Biochemist: The target is an XRE family transcriptional regulator from Aeromonas, possibly just one domain of it, with this sequence: MKVGAKIRALRKERKMTINELATQVDSDVGNISRLERDIQGFSPQLLSKIADALSVPVAELFSDHQQQPQHQNMELAPPDIHRIPVITYVQAGVWTETSEIRECDGNMAYITTDLDLGERAFAIVIRGNSMEPEFTEGDLVLIDPDEPLHPGDFVVAKNGEEEATFKKYRPRGYSEDGQEIFELAPLNDDYPTMRSDRQHIQIIGTMVEHRRRRKRR

The starting design is a 65-residue minibinder: SRRERERLEFIELAIKFLASLLESEKFSRGEILYIMLEYFSPYLSRSLIYRIVEAGIEAWRRRRQ

A model of the two together, with the target as the first chain:
């Protein structure tokens, strides 16, 4: 959210010059001028000092957040706990691209977690049997695009197909030009292994949790 | 260490920001999370920011009872 116009309005209301504000927050006129024009961002420390200098709570600086009305229109969506969207393999294939990741569809299914996950985290439901015996159809896996990738991790990846895939990551050294070679291997050996030197493969995210509900009778 | 002290200072500042946003009663949970991520993501992990926000909202709700 941009706060520069609000800061300028509050400063002028208090009849402060830019130089007076800059002095109070241990900055300079040029820096404050660029910040009031939203040409550069604020550190949270500087923003806190500016709020103190203007004798307002930090929240007052954001009171004009109407510049992003779609976030206001979704104010009833977020829960008290962290929620992870459950998405399709098609959606997973494009999940890390562009602004669609930042908007929630009101009809999207969610699960809850106490894990430290990034905002781009998602869940998928295992489909088919290529990852048996460890993963069976109907199992839930939580994926974090920001989780570090290590040998033997389970990943969601895409390879130019419409749908993403869920497989085991196996590094296999480097090509003659220094590019990493890796495999995406199914746990079920009746299915083929994919190789990064035979097709373009993009890792979307790393599994951080696997959930299975016991069959109820 | 100096790096650990700096991290703790950003955590304290994030809690102060969050308290201000919650006490104003003008912002949805989604708006609070958006603001907190925008200003603190360069300094704190996204997952830590989520935990701070979640814990702060819970504590604030308890104080209002």
């Amino acid at each position: 959210m941009k706060v520069g116009a609000k800061i300028r309005a509050l400063r002028k209301e208090r009849k402060m010059t830019i130089n007076e504000l800059a002095t109070q927050v241990d900055s300079d006129v040029g820096n404050i001028s660029r910040l009031e024009r939203d040409i550069q961002g604020f550190s949270p420390q500087l923003l806190s000092k500016i709020a103190d200098a203007l004798s307002v709570p930090v929240a007052e600086l954001f009171s004009d957040h109407q510049q992003q009305p779609q976030h206001q229109n979704m104010e009833l969506a977020p829960p008290d706990i962290h929620r992870i969207p459950v998405i399709t393999y098609v959606q997973a294939g494009v999940w890390t691209e562009t602004s669609e990741i930042r908007e929630c569809d009101g009809n999207m299914a969610y699960i809850t977690t106490d894990l430290d996950l990034g905002e781009r985290a998602f869940a998928i439901v295992i489909r088919g049997n290529s990852m048996e015996p460890e993963f069976t159809e109907g199992d839930l896996v939580l994926i974090d695009p920001d989780e570090p990738l290590h040998p033997g991790d389970f990943v969601v990846a895409k390879n130019g197909e419409e749908e993403a895939t869920f497989k085991k990551y196996r590094p296999r050294g480097y090509s003659e030009d220094g590019q990493e070679i890796f495999e995406l291997a199914p746990l079920n050996d009746d299915y083929p292994t994919m190789r990064s030197d035979r097709q373009h493969i993009q890792i979307i995210g790393t599994m951080v949790e696997h959930r299975r509900r016991r069959k109820r009778r | 260490s100096r790096r650990e002290r700096e991290r703790l200072e950003f955590i304290e500042l994030a809690i102060k920001f969050l308290a201000s946003l919650l006490e104003s009663e003008k912002f949805s949970r989604g708006e609070i999370l958006y603001i907190m991520l925008e200003y603190f993501s360069p300094y704190l992990s996204r997952s830590l920011i989520y935990r701070i926000v979640e814990a702060g909202i819970e504590a604030w709700r308890r104080r209002r009872q």

How does it sit?

Structural biologist: Its first two helices supply most contacts. Binder Phe17, Ile35 and Tyr39 gather around target Phe62, while Phe10, Leu13, Phe40 and Tyr43 surround target Pro44. All structures and binding outcomes here are computed estimates, and none has been measured.

Biochemist: The first candidate has Phe17Lys, Phe40Tyr and Tyr50Ala. What do those positions touch?

Structural biologist: Phe17 lies against target Pro44, Leu47, Val58 and Phe62, Phe40 against target Pro44, and Tyr50 against target His82. The modelled interface deteriorates sharply, leaving no reliable placement. Burying lysine's charge in a hydrophobic patch is a plausible cause, though the changes aren't separated.

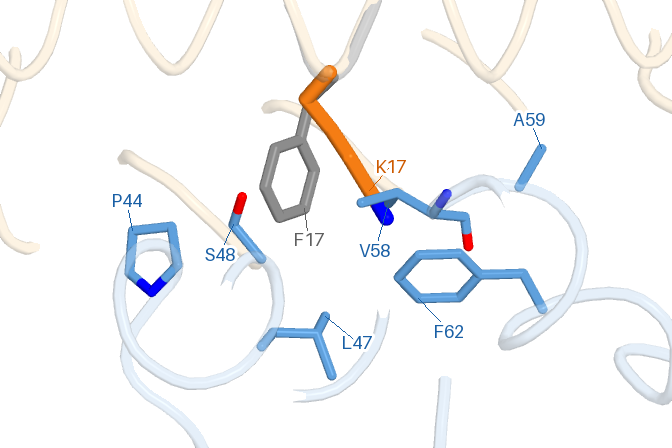
Phe17Lys near target Pro44, Leu47, Val58 and Phe62, with the old side chain gray, the new one orange and target residues blue. Dashes in these pictures mark polar contacts in a single prediction; some don't hold up in repeat predictions, and the text doesn't count them.

Biochemist: What about Phe27Arg with Arg46Leu?

Structural biologist: Phe27 covers target Ala59, Phe62 and His65, and Arg46 sits near a like charge, target Arg120. This candidate is far less likely to bind, by the model, and has no dependable pose. Any relief from repulsion may be outweighed by losing the ring at 27.

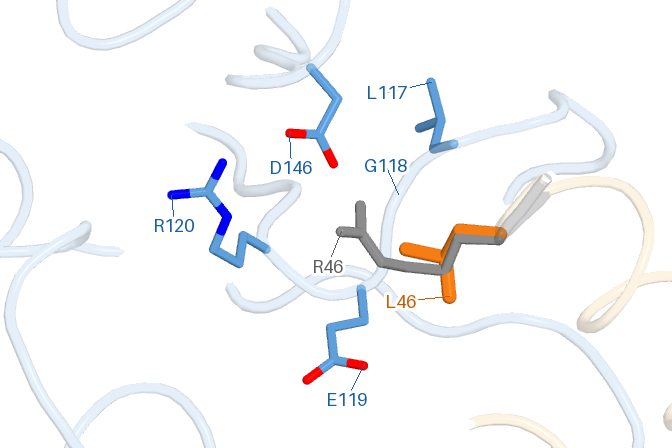
Arg46Leu near target Glu119, Arg120 and Asp146.

Biochemist: And Lys26Thr, Tyr43Leu and Arg51Tyr?

Structural biologist: Lys26 forms a salt bridge with target Glu60, Tyr43 meets target Pro44, and Arg51 has no lasting partner. A weaker binder is expected. Leu43 still reaches Pro44, but Thr26 only grazes target Gln66, and binder Phe10 leaves Pro44 as the pose shifts. Losing the charge pair or the aromatic ring could contribute.

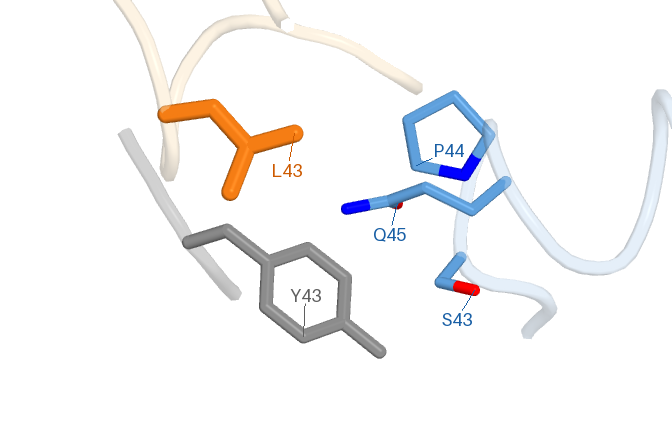
Tyr43Leu beside target Ser43, Pro44 and Gln45.

Biochemist: How does Phe27Tyr fare with Phe40Leu?

Structural biologist: These rings contact the target around Phe62 and at Pro44, respectively. The pair is predicted to be very harmful, and the binder can't be placed with confidence. The added hydroxyl may be awkward to bury, or leucine may cover proline less well than a flat ring does.

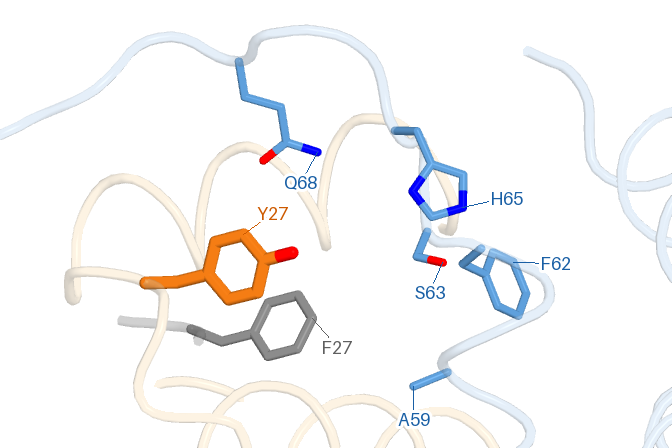
Phe27Tyr near target Ala59, Phe62 and His65.

Biochemist: Next come Lys16Trp and Ser28Leu.

Structural biologist: Lys16 hydrogen-bonds to target Ser48 and pairs with target Asp52, while Ser28 brushes target His71. The candidate is expected to be a much weaker binder, and its position is uncertain. Tryptophan cannot replace the salt bridge and may crowd this polar edge.

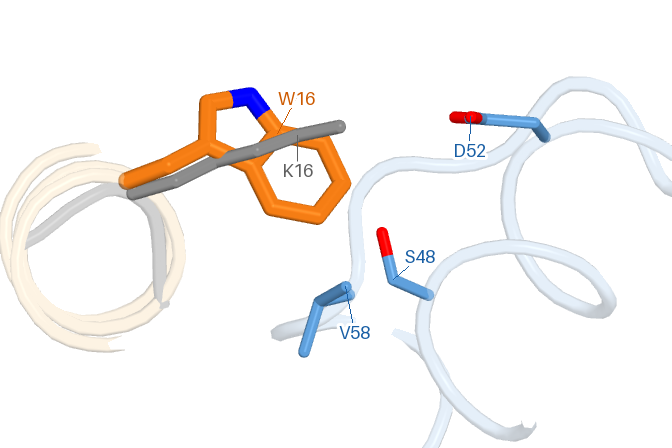
Lys16Trp near target Ser48, Asp52 and Val58.

Biochemist: What happens with Arg3Glu, Phe17Trp and Phe40Trp?

Structural biologist: Arg3 has no steady contact, Phe17 occupies the hydrophobic patch, and Phe40 rests on target Pro44. The modelled interface improves, making this the current lead. Trp17 keeps the patch contacts and adds a hydrogen bond to target Ser48. Trp40 stays on Pro44, although binder Phe10 and Leu13 slip off it. Indole's broad face and hydrogen-bond donor probably suit this site, but no change earns the credit alone.

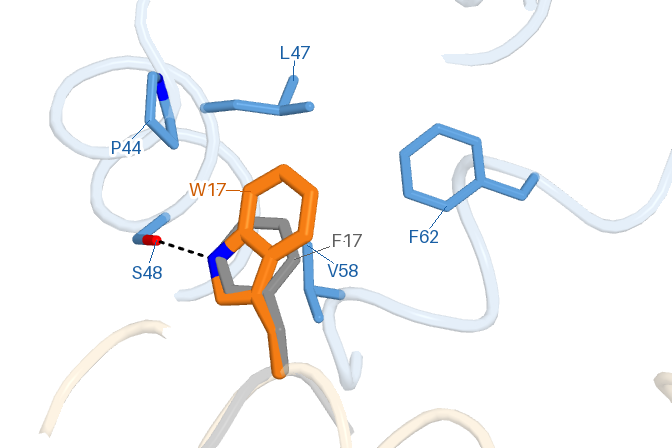
Phe17Trp among target Pro44, Leu47, Ser48, Val58 and Phe62.

Biochemist: On that background, what do Ile11Glu and Glu54Trp do?

Structural biologist: Neither original residue holds the target steadily. The changes are predicted to be harmless but bring no gain, so they aren't kept. The pose shifts, yet neither replacement finds a partner, which probably explains the tie.

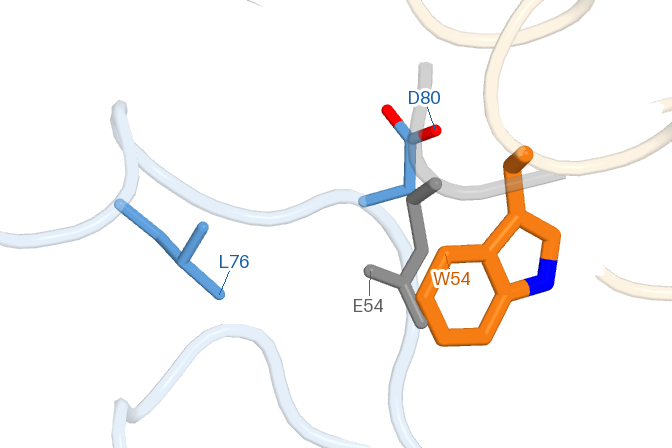
Glu54Trp near target Leu76 and Asp80.

Biochemist: Then Phe10Gln, Trp17Ile and Leu22Ile?

Structural biologist: Phe10 touches target Gln45, Trp17 spans the patch and bonds to target Ser48, and Leu22 has no regular contact. Binding becomes less likely, by the model. In a different pose, Ile17 retains only target Val58, and Gln10 skims Pro44 and Gln45. Isoleucine seems too small to fill tryptophan's place.

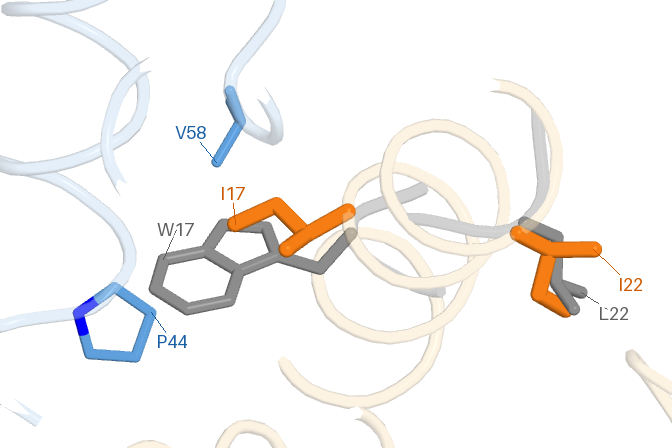
Trp17Ile and Leu22Ile, with target Pro44 and Val58.

Biochemist: What about Glu3Leu and Leu8Val?

Structural biologist: Both positions lack stable target contacts. The modelled interface is about as good as before, and the current lead stays. The replacements don't engage the target either, suggesting some freedom here.

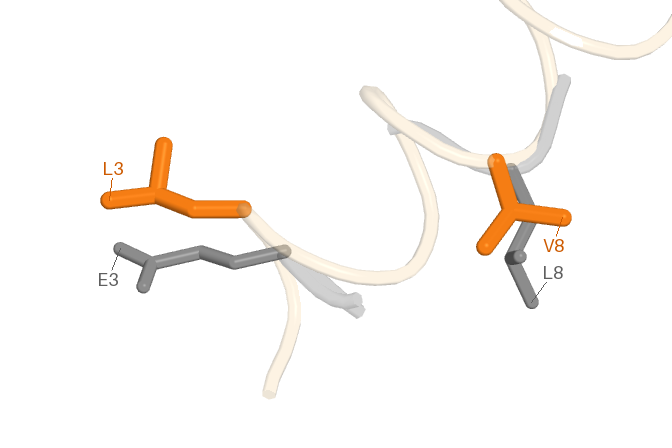
Leu8Val and Glu3Leu, with no target residue close enough to draw.

Biochemist: Now Leu13Val, Ser20Asn and Ser24Val.

Structural biologist: Leu13 lies against target Gln45 and Ser48, Ser20 hydrogen-bonds to the target backbone at Val58 and Ala59, and Ser24 just reaches Ala59. A far weaker binder is expected, with no convincing pose. Serine's short reach may matter so close to a backbone, and valine is also a poorer helix former than leucine.

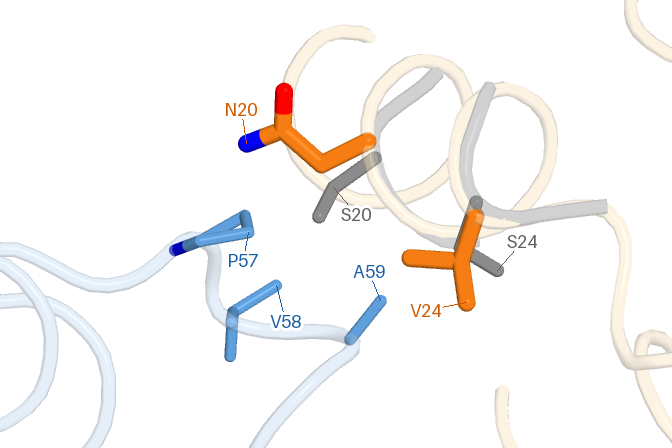
Ser20Asn and Ser24Val beside target Pro57, Val58 and Ala59.

Biochemist: And Glu6Gln with Trp17Leu?

Structural biologist: Glu6 has no steady partner, whereas Trp17 reaches across the patch from target Pro44 to Phe62. The modelled interface deteriorates greatly. Leu17 keeps target Val58 and Phe62 but loses Pro44, Leu47 and Ser48. Binder Glu9, Phe10 and Leu13 gain contacts, while Glu38 and Tyr39 lose their hydrogen bonds to target Met1. Hydrophobicity alone appears insufficient at 17.

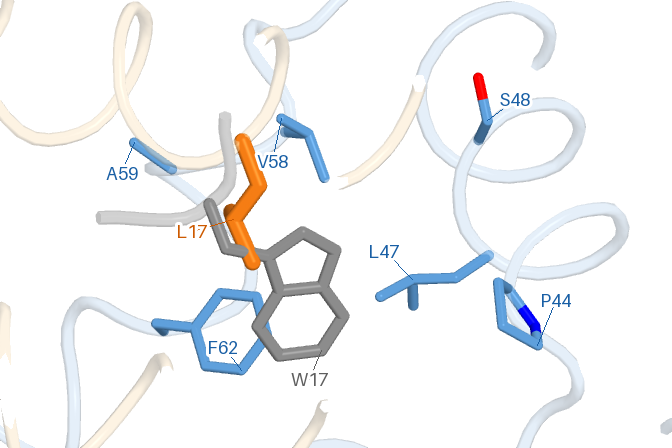
Trp17Leu among target Pro44, Leu47, Ser48, Val58 and Phe62.

Biochemist: What follows from Leu21Phe and Ser47Ala?

Structural biologist: Leu21 touches target Ala59, and Ser47 makes no lasting contact. Together they are predicted to be helpful, and this becomes the current lead. Phe21 reaches target Phe62 as well as Ala59, plausibly extending the hydrophobic cluster, while Ala47 might steady its own helix. The gain comes despite binder Lys26 losing its salt bridge to target Glu60.

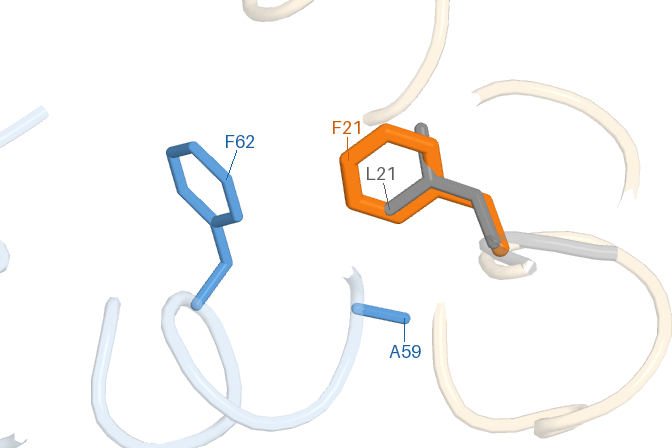
Leu21Phe beside target Ala59 and Phe62.

Biochemist: How about Ser24Leu, Lys26His and Ile35Val?

Structural biologist: Ser24 and Lys26 lightly touch target Ala59 and Glu60, respectively, and Ile35 nestles against target Met1 and Phe62. By the model, this candidate is much less likely to bind, and its placement is unresolved. Valine could leave a gap at 35, or leucine could crowd position 24.

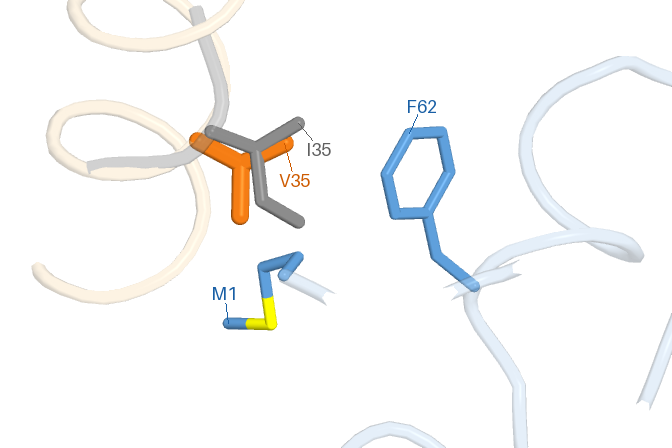
Ile35Val near target Met1 and Phe62.

Biochemist: Next are Trp17Tyr, Ser20Leu and Tyr39Ile.

Structural biologist: Trp17 fills the patch, and Ser20 bonds to the target backbone at Val58 and Ala59. Tyr39 bonds to the backbone of target Met1 and contacts Phe42, Leu47 and Phe62. The set is predicted to be severely harmful. Tyr17 gains a bond to Pro44's backbone but loses Leu47, Ser48 and Phe62. Leu20 and Ile39 make only nonpolar contacts, and binder Glu38 also loses its Met1 bond. Lys26 regains target Glu60, apparently too little to offset the lost anchors.

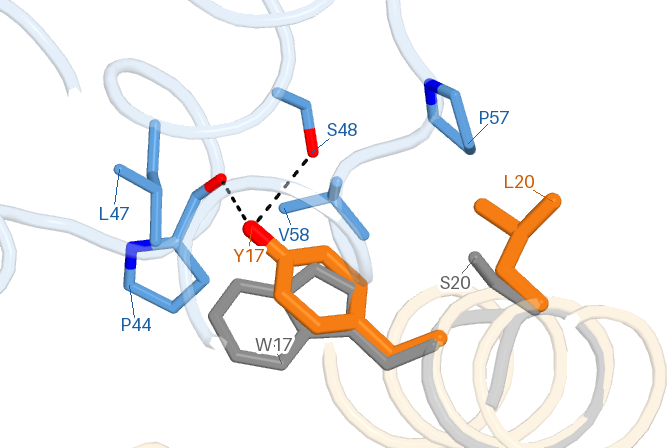
Trp17Tyr and Ser20Leu near target Pro44, Leu47, Ser48 and Val58.

Biochemist: What of Leu13Tyr, Glu31Tyr and Ile35Phe?

Structural biologist: Leu13 meets target Gln45 and Ser48, Glu31 hydrogen-bonds to target His65, and Ile35 contacts target Met1 and Phe62. The modelled interface deteriorates badly, with no trustworthy pose. These rings may overfill spaces that the shorter side chains already occupy.

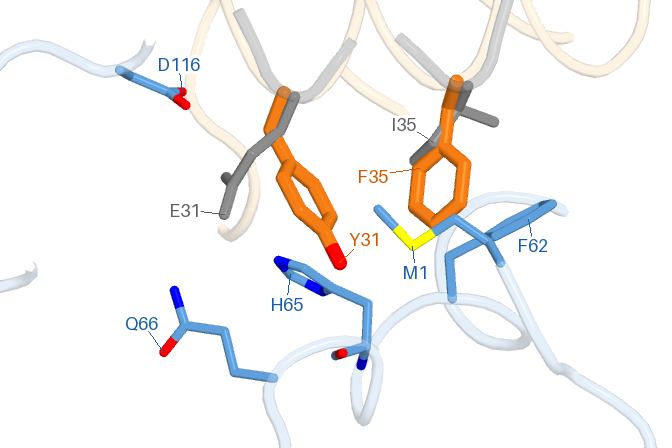
Glu31Tyr and Ile35Phe near target Met1, Phe62 and His65.

Biochemist: And Leu13Asn, Phe21Tyr and Tyr43Leu?

Structural biologist: Leu13 lies along target Gln45 and Ser48, Phe21 covers target Ala59 and Phe62, and Tyr43 meets target Pro44 and Gln45. This is expected to be a much weaker binder, and the model can't settle its position. Adding polarity at 13 and 21, or removing the ring at 43, could be responsible.

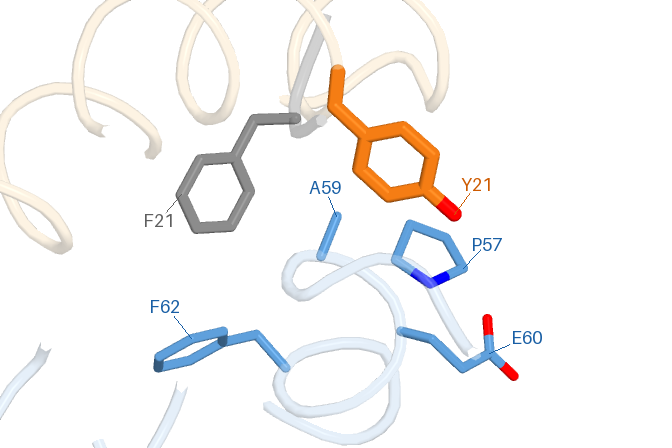
Phe21Tyr near target Ala59, Glu60 and Phe62.

Biochemist: What do Gly30Ala and Glu31Asp do?

Structural biologist: Gly30 has no steady contact, and Glu31 bonds to target His65. Binding is about equally likely, by the model, so the current lead stands. Ala30 finds no partner and the shorter Asp31 only grazes His65, suggesting that this hydrogen bond is dispensable.

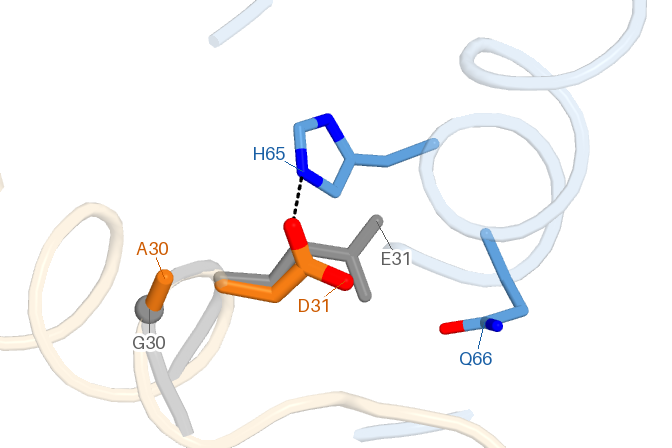
Glu31Asp and Gly30Ala near target His65 and Gln66.

Biochemist: What about Phe10Asn, Arg29Pro and Tyr43Trp?

Structural biologist: Phe10 now only brushes target Gln45, Arg29 skims target Pro148, and Tyr43 rests on target Pro44 and Gln45. A stronger binder is expected, and all three changes are kept. Asn10 hydrogen-bonds to Gln45, while Trp43 preserves the tyrosine's contacts. In the shifted pose, Pro29 grazes target Ile81 and binder Leu33 settles against it. The amide pairing, broader ring and new hydrophobic contact may all contribute.

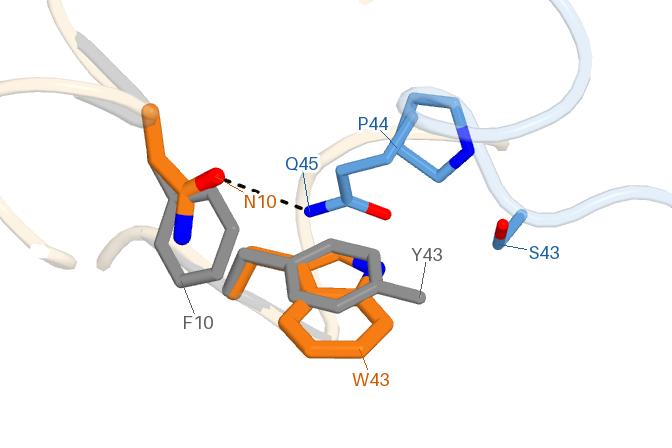
Tyr43Trp and Phe10Asn beside target Ser43, Pro44 and Gln45.

Biochemist: Which design is best overall?

Structural biologist: That last candidate, whose modelled interface is confident and far better than the start's. It carries Arg3Glu, Phe10Asn, Phe17Trp, Leu21Phe, Arg29Pro, Phe40Trp, Tyr43Trp and Ser47Ala, giving this sequence: SREERERLENIELAIKWLASFLESEKFSPGEILYIMLEYWSPWLSRALIYRIVEAGIEAWRRRRQ

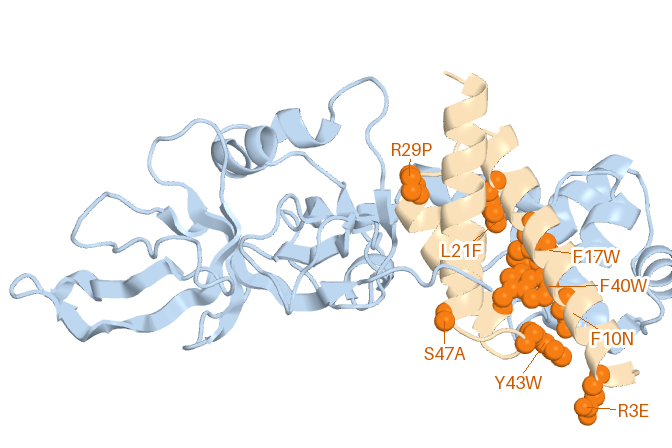
The final complex, with the target pale blue, the binder pale orange and side chains that differ from the start as orange spheres.

Biochemist: So what does this target want from a binder?

Structural biologist: The predictions favor aromatic coverage of the target surface from Pro44 to Phe62. That means tryptophan at binder position 17, where it also bonds to target Ser48, phenylalanines at 21 and 27 over target Ala59 and Phe62, and tryptophans at 40 and 43 against target Pro44. Medium-sized aliphatic residues suit 13 and 35, with Leu33 reaching target Ile81.

They also favor well-placed polar groups: binder Ser20 against the target backbone at Val58 and Ala59, Glu38 and Tyr39 at the backbone of target Met1, and Asn10 beside target Gln45. Binder positions 3, 8, 11 and 30 look tolerant.

Avoid charged or smaller residues at 17, added polarity at 21 and 27, resizing 13 or 35, and replacing the hydrogen-bonding side chains at 16, 20 and 39. Every candidate combines changes, so each of these preferences remains an inference.